User: The target is sulfurtransferase complex subunit TusB from Oceanospirillales.

Target sequence: MTTLHLILASSASGIAALPELTAPGDAILLASDGCYLFPEIPDSVPCYVLSQDAAVRGLSYPQDVRLIQDEEWLNLTLSFDNQVSWL

Starting nanobody: QVQLVESGGGLVQAGGSLRLSCAASGSISGIFSMGWYRQAPGKQRELVAAIFSDGRTTYADSVKGRFTISRDNAKNTVYLQMNSLKPGDTAVYYCNLWQRVRGRLLEYWGQGTQVTVSS

Model: All structures and binding effects here are model predictions, with nothing measured.

User: Numbering sequentially along each chain, the first round mutates the binder's serine 33 to alanine, tryptophan 98 to leucine and arginine 104 to asparagine. Ser33 grazes target Leu74, Trp98 packs against target Leu6 and Trp73, and Arg104 pairs with target Asp33 but sits near Arg57. What happens?

Model: Predicted binding is stronger, making this the running best. In a shifted pose, Ala33 has no steady contact, Leu98 keeps target Leu6, and Asn104 hydrogen-bonds to target Arg57. Relieving repulsion between the arginines may help, though no mutation is isolated.

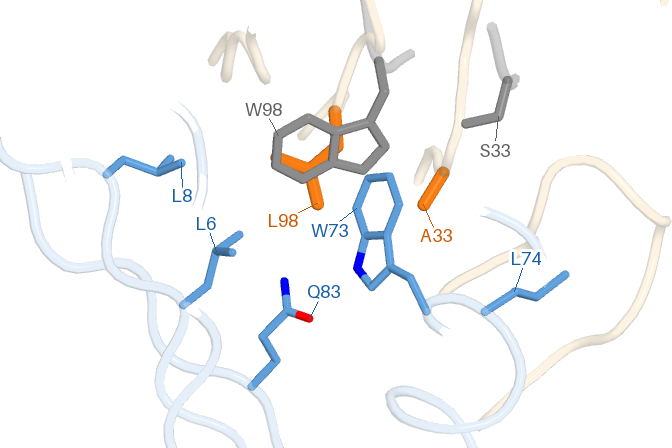
Tryptophan 98 to leucine and serine 33 to alanine, old side chains gray and new orange, with target Leu6, Trp73 and Leu74 in blue. The close-ups each come from a single predicted structure, whose polar contacts are dashed; only those that persist from model to model count as bonds in the text.

User: What about alanine 33 to leucine with phenylalanine 52 to isoleucine? Ala33 lacks a partner, while Phe52 rests on the target's helical Leu74, Thr77 and Leu78.

Model: The pair strengthens predicted binding and is carried forward. Ile52 keeps both leucines, and Leu33 brushes target Thr77. Binder framework residues Tyr37 and Leu47 gain hydrogen bonds to target Gln83 and Asn82, so the smaller isoleucine may let the framework settle closer.

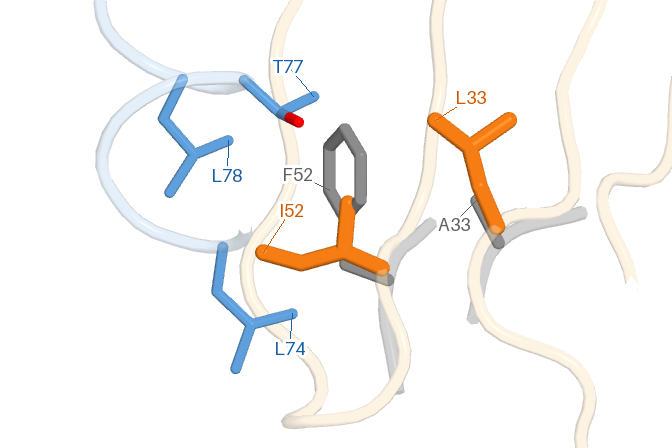
Phenylalanine 52 to isoleucine and alanine 33 to leucine, beside target Leu74, Thr77 and Leu78.

User: Next come serine 53 to tryptophan and arginine 100 to asparagine. Ser53 skims target Leu74, and Arg100 forms salt bridges with target Asp53 and Asp70.

Model: Predicted binding is far weaker, so the running best stays. Trp53 reaches target Glu71, but Asn100 offers only a hydrogen bond to target Asp53. A short, neutral amide probably cannot replace a charge spanning both aspartates.

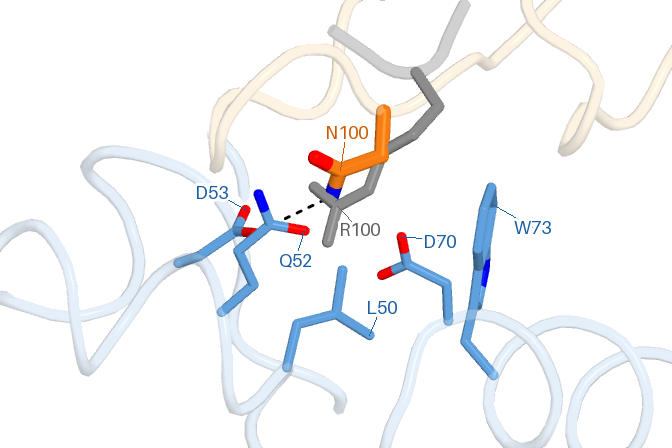
Arginine 100 to asparagine, near target Asp53 and Asp70.

User: And arginine 56 to glutamine with leucine 105 to phenylalanine? Arg56 hydrogen-bonds to target Asn75 and touches Leu78. Leu105 fills a target pocket of Leu6, Leu8, Ala31, Leu50 and Trp73, with a backbone hydrogen bond to Ser32.

Model: Both are dropped, as predicted binding is much weaker. Gln56 keeps only target Leu78. Phe105 retains the backbone bond but lies against target Leu50, Asp70 and Trp73, suggesting that the ring fits the pocket less deeply.

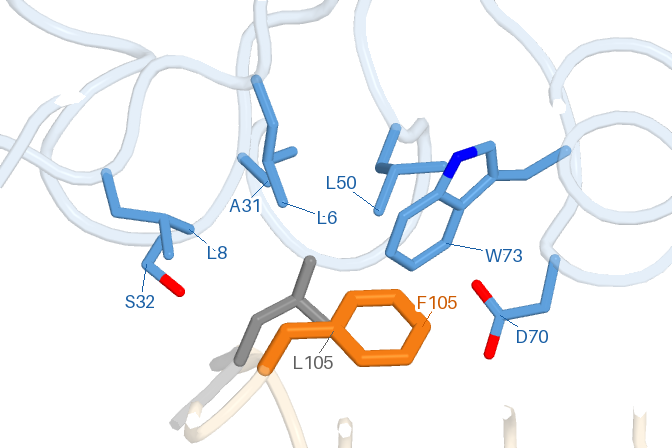
Leucine 105 to phenylalanine, among target Leu6, Leu8, Leu50 and Trp73.

User: How about arginine 100 to aspartate and glutamate 107 to glutamine? Arg100 bridges the target aspartates, and Glu107 hydrogen-bonds to target Ser85.

Model: This gives far weaker predicted binding and is discarded. The binder has no reliable placement, so its contacts are unknown. An acid facing two acids plausibly causes repulsion.

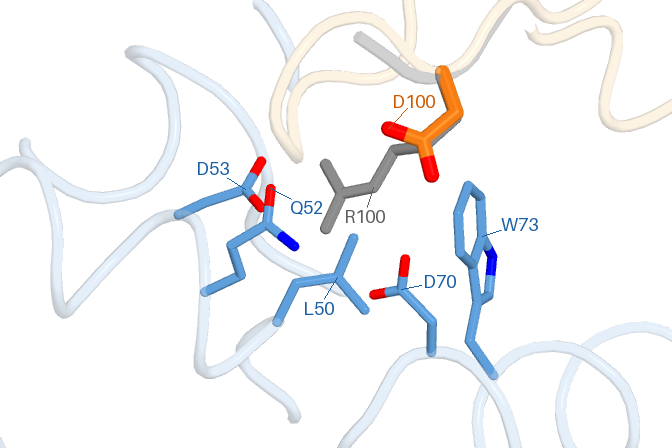
Arginine 100 to aspartate, overlaid on the earlier pose near target Asp53 and Asp70.

User: This round takes leucine 33 to phenylalanine, leucine 98 to tryptophan and glycine 103 to aspartate. Leu33 brushes target Thr77, Leu98 touches target Leu6, and Gly103 makes backbone hydrogen bonds to target Gln52 and Arg57.

Model: The running best holds, because predicted binding weakens sharply. The pose moves, Phe33 finds no steady partner, and Trp98 touches target Leu6, Leu8 and Trp73. Asp103 meets target Val56 but loses the backbone bonds, which may depend on glycine's flexibility.

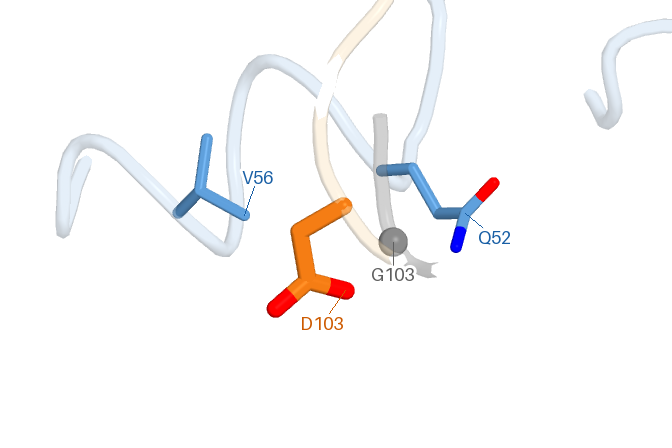
Glycine 103 to aspartate near target Gln52 and Val56, with the old binder overlaid on the new pose.

User: What of arginine 100 to tyrosine and leucine 105 to glycine? The old residues hold the target's aspartates and pocket, respectively.

Model: Binding is predicted to be much weaker, and neither is kept. No dependable pose emerges. Losing both the charge and the pocket-filling side chain probably removes two anchors.

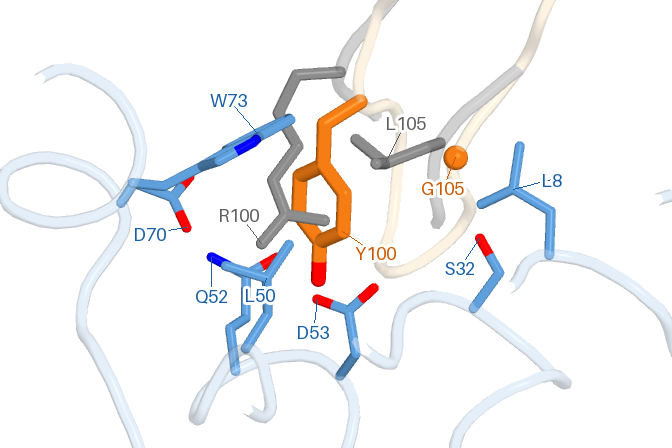
Arginine 100 to tyrosine and leucine 105 to glycine, overlaid on the earlier pose near target Asp53, Asp70 and Trp73.

User: Consider asparagine 104 to arginine with leucine 105 to phenylalanine. Asn104 hydrogen-bonds to target Arg57, and Leu105 occupies the pocket.

Model: Far weaker predicted binding rules this out. The pose is uncertain, but renewed repulsion from target Arg57 and an oversized pocket residue could both contribute.

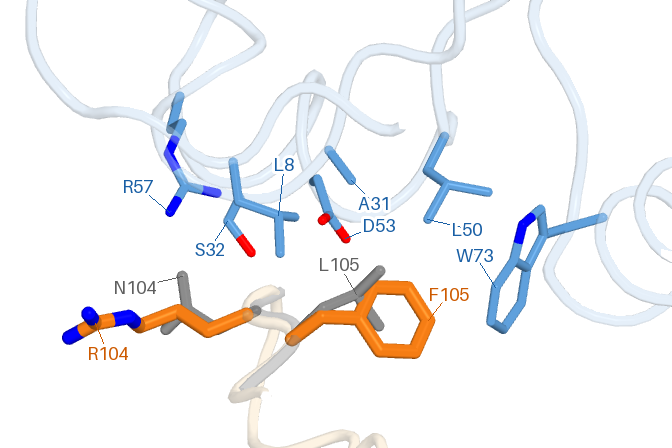
Leucine 105 to phenylalanine and asparagine 104 to arginine, near target Ser32, Arg57 and Trp73.

User: What follows from isoleucine 52 to phenylalanine, arginine 56 to tyrosine and leucine 105 to lysine? Ile52 touches target Leu74 and Leu78, Arg56 contacts target Asn75 and Leu78, and Leu105 sits in the pocket.

Model: Predicted binding becomes much weaker, leaving the running best unchanged. The model cannot place this binder confidently. Burying lysine's charge among nonpolar residues is a likely cost, though the other mutations may matter.

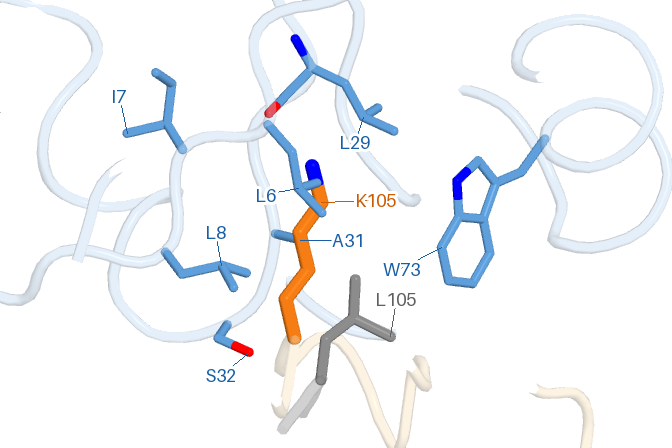
Leucine 105 to lysine, overlaid on the earlier pose among target Leu6, Leu8 and Trp73.

User: And threonine 57 to proline with glutamate 107 to lysine? Thr57 grazes target Leu78, and Glu107 bonds to target Ser85.

Model: These are set aside, with far weaker predicted binding. There is no trustworthy pose to explain why. Proline might distort the binder's backbone, or lysine might disrupt the serine contact.

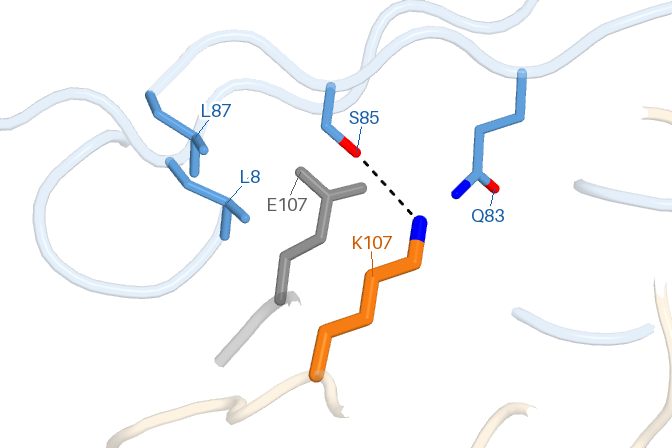
Glutamate 107 to lysine, near target Gln83, Ser85 and Leu87.

User: Now take phenylalanine 32 to tryptophan, isoleucine 52 to tryptophan and glycine 103 to isoleucine. Their respective target partners are Trp73 and Leu74, Leu74 and Leu78, and Gln52 and Arg57.

Model: The prediction is much weaker binding, so none stays. Trp32 meets target Asp70 and Trp73, Trp52 keeps only target Leu74, and Ile103 contacts target Val56 and Arg57 without the Gln52 bond. The pose shifts and binder Leu105 loses target Leu6 and Ala31, suggesting that added bulk partly unseats it.

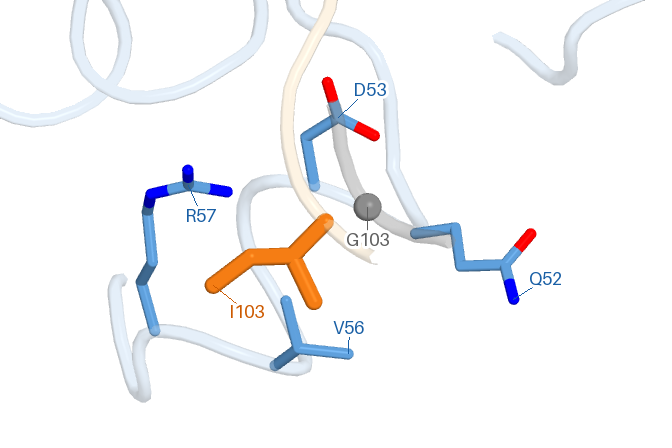
Glycine 103 to isoleucine, beside target Gln52, Val56 and Arg57.

User: What about aspartate 54 to glycine and leucine 105 to serine? Asp54 lies against target Leu74, and Leu105 fills the pocket.

Model: Predicted binding is far weaker, and the running best stands. Gly54 has no stable contact, and Ser105 keeps only the backbone bond to target Ser32. That bond apparently cannot make up for lost nonpolar packing.

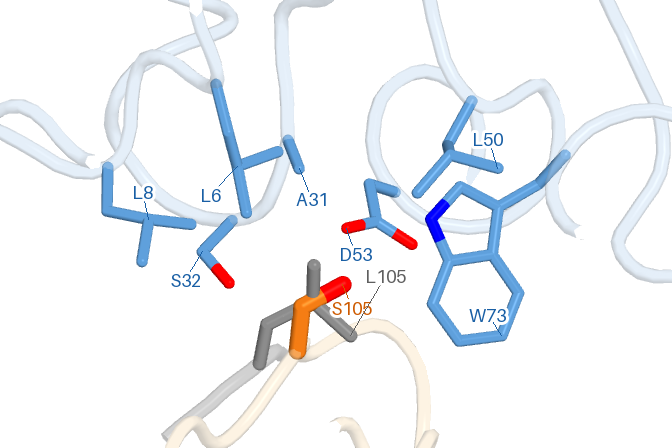
Leucine 105 to serine, among target Leu6, Ser32, Leu50 and Trp73.

User: Next are threonine 58 to lysine and asparagine 104 to tyrosine. Thr58 touches target Leu78, and Asn104 bonds to target Arg57.

Model: With stronger predicted binding, this becomes the running best. Lys58 keeps target Leu78, reaches Asp81 and hydrogen-bonds to the Phe80 backbone, while Tyr104 rests on target Ser32. Binder Ile31 and Leu33 take over target Trp73 from binder Phe32, and Leu105 loses target Leu8. Lysine's reach toward an acidic loop may help, but either mutation could be responsible.

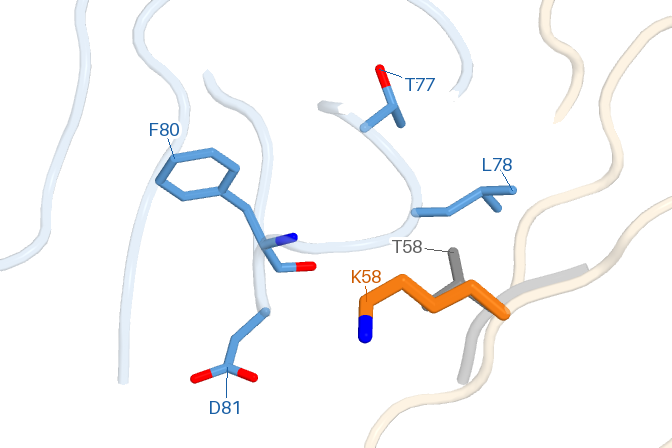
Threonine 58 to lysine, beside target Leu78, Phe80 and Asp81.

User: How do lysine 58 to serine, arginine 100 to valine and valine 101 to threonine fare? Lys58 holds that loop, Arg100 contacts target Gln52 and both aspartates, and Val101 skims target Gln52.

Model: They make predicted binding much weaker and are dropped. Ser58 hardly reaches the loop, Thr101 has no steady partner, and Val100 touches target Asp70 and Trp73 without salt bridges. Losing the long, positive side chains is the likely cost.

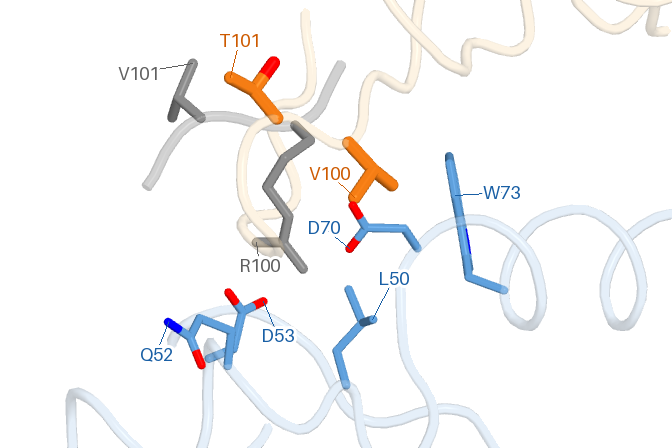
Arginine 100 to valine and valine 101 to threonine, near target Gln52, Asp53 and Asp70.

User: And phenylalanine 32 to proline with tyrosine 104 to phenylalanine? Phe32 now just grazes target Leu74, and Tyr104 rests on target Ser32.

Model: Predicted binding is about the same, so the running best remains. Pro32 contacts target Trp73 and Leu74, while binder Ile31 loses target Asp70 and Trp73, perhaps an even trade. Phe104 keeps target Ser32, suggesting that tyrosine's hydroxyl is dispensable.

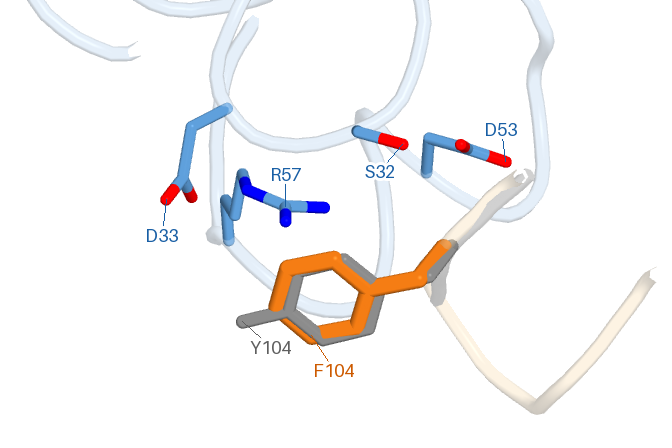
Tyrosine 104 to phenylalanine, near target Ser32 and Arg57.

User: Consider isoleucine 52 to phenylalanine and arginine 100 to leucine. Ile52 covers target Leu74 and Leu78, and Arg100 pairs with the target aspartates.

Model: Much weaker binding is predicted, and neither is retained. Phe52 adds target Thr77, and Leu100 touches target Asp70 and Trp73. This packing seemingly cannot offset losing the salt bridges and binder Tyr37's hydrogen bond.

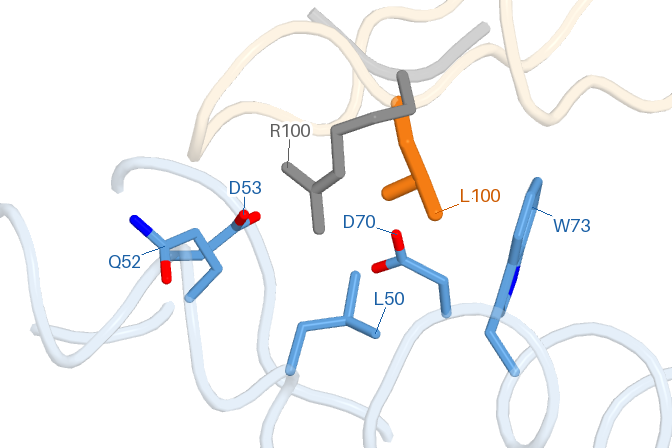
Arginine 100 to leucine, near target Asp53, Asp70 and Trp73.

User: What about leucine 33 to tyrosine and arginine 100 to isoleucine? Leu33 lies against target Trp73 and Thr77, and Arg100 bridges the same aspartates.

Model: Predicted binding is far weaker, so both are discarded. No reliable pose shows the cause, although the missing positive charge fits the other replacements of Arg100.

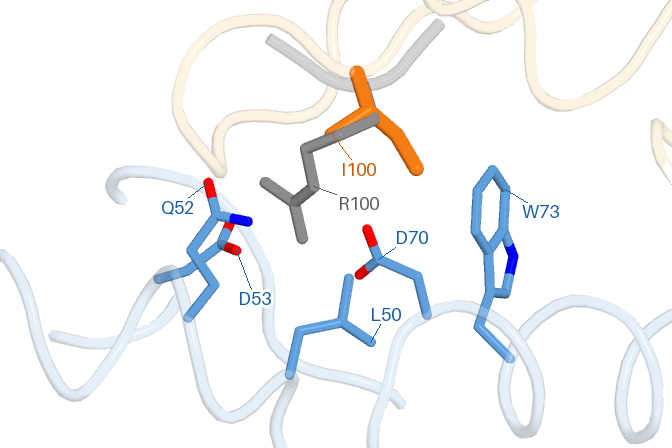
Arginine 100 to isoleucine, overlaid on the earlier pose near target Asp53 and Asp70.

User: Which design is best overall?

Model: It is the design from round thirteen: QVQLVESGGGLVQAGGSLRLSCAASGSISGIFLMGWYRQAPGKQRELVAAIISDGRTKYADSVKGRFTISRDNAKNTVYLQMNSLKPGDTAVYYCNLLQRVRGYLLEYWGQGTQVTVSS

It differs from the start by Leu33, Ile52, Lys58, Leu98 and Tyr104. Its predicted binding is far stronger than the start's, and its interface is confidently modelled.

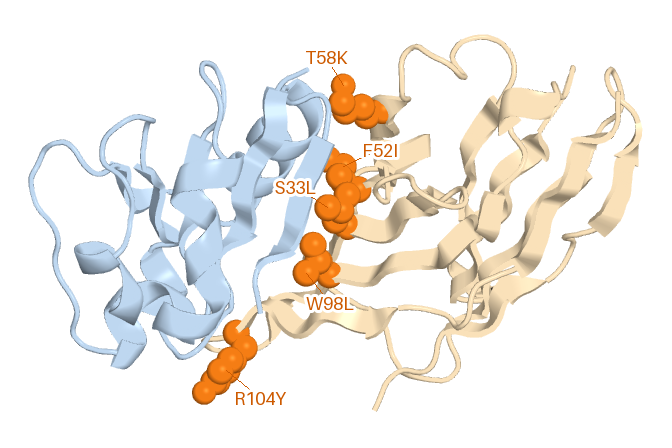
The final complex, target pale blue and binder pale orange, with side chains that differ from the start as orange spheres.

User: What does this target want from a binder?

Model: The predictions most consistently favor two anchors in the binder's CDR3 loop: positive Arg100 between target Asp53 and Asp70, and aliphatic Leu105 against target Leu6, Ala31, Leu50 and Trp73. Every variant replacing either has much weaker predicted binding, though each carries other mutations too. Nearby, they favor Gly103 for backbone hydrogen bonds, a neutral residue at 104, and Glu107 facing target Ser85.

Along the target helix bearing Trp73, Leu74 and Leu78, the favored binder uses medium-sized nonpolar residues: Ile31, Leu33, Ile52 and Leu98. Its Arg56, Lys58, Tyr37 and Leu47 backbone add hydrogen bonds. The predictions argue against a neutral or acidic residue at binder position 100, a tiny, polar, charged or aromatic one at 105, and combinations that add bulk at 52, 98 or 103.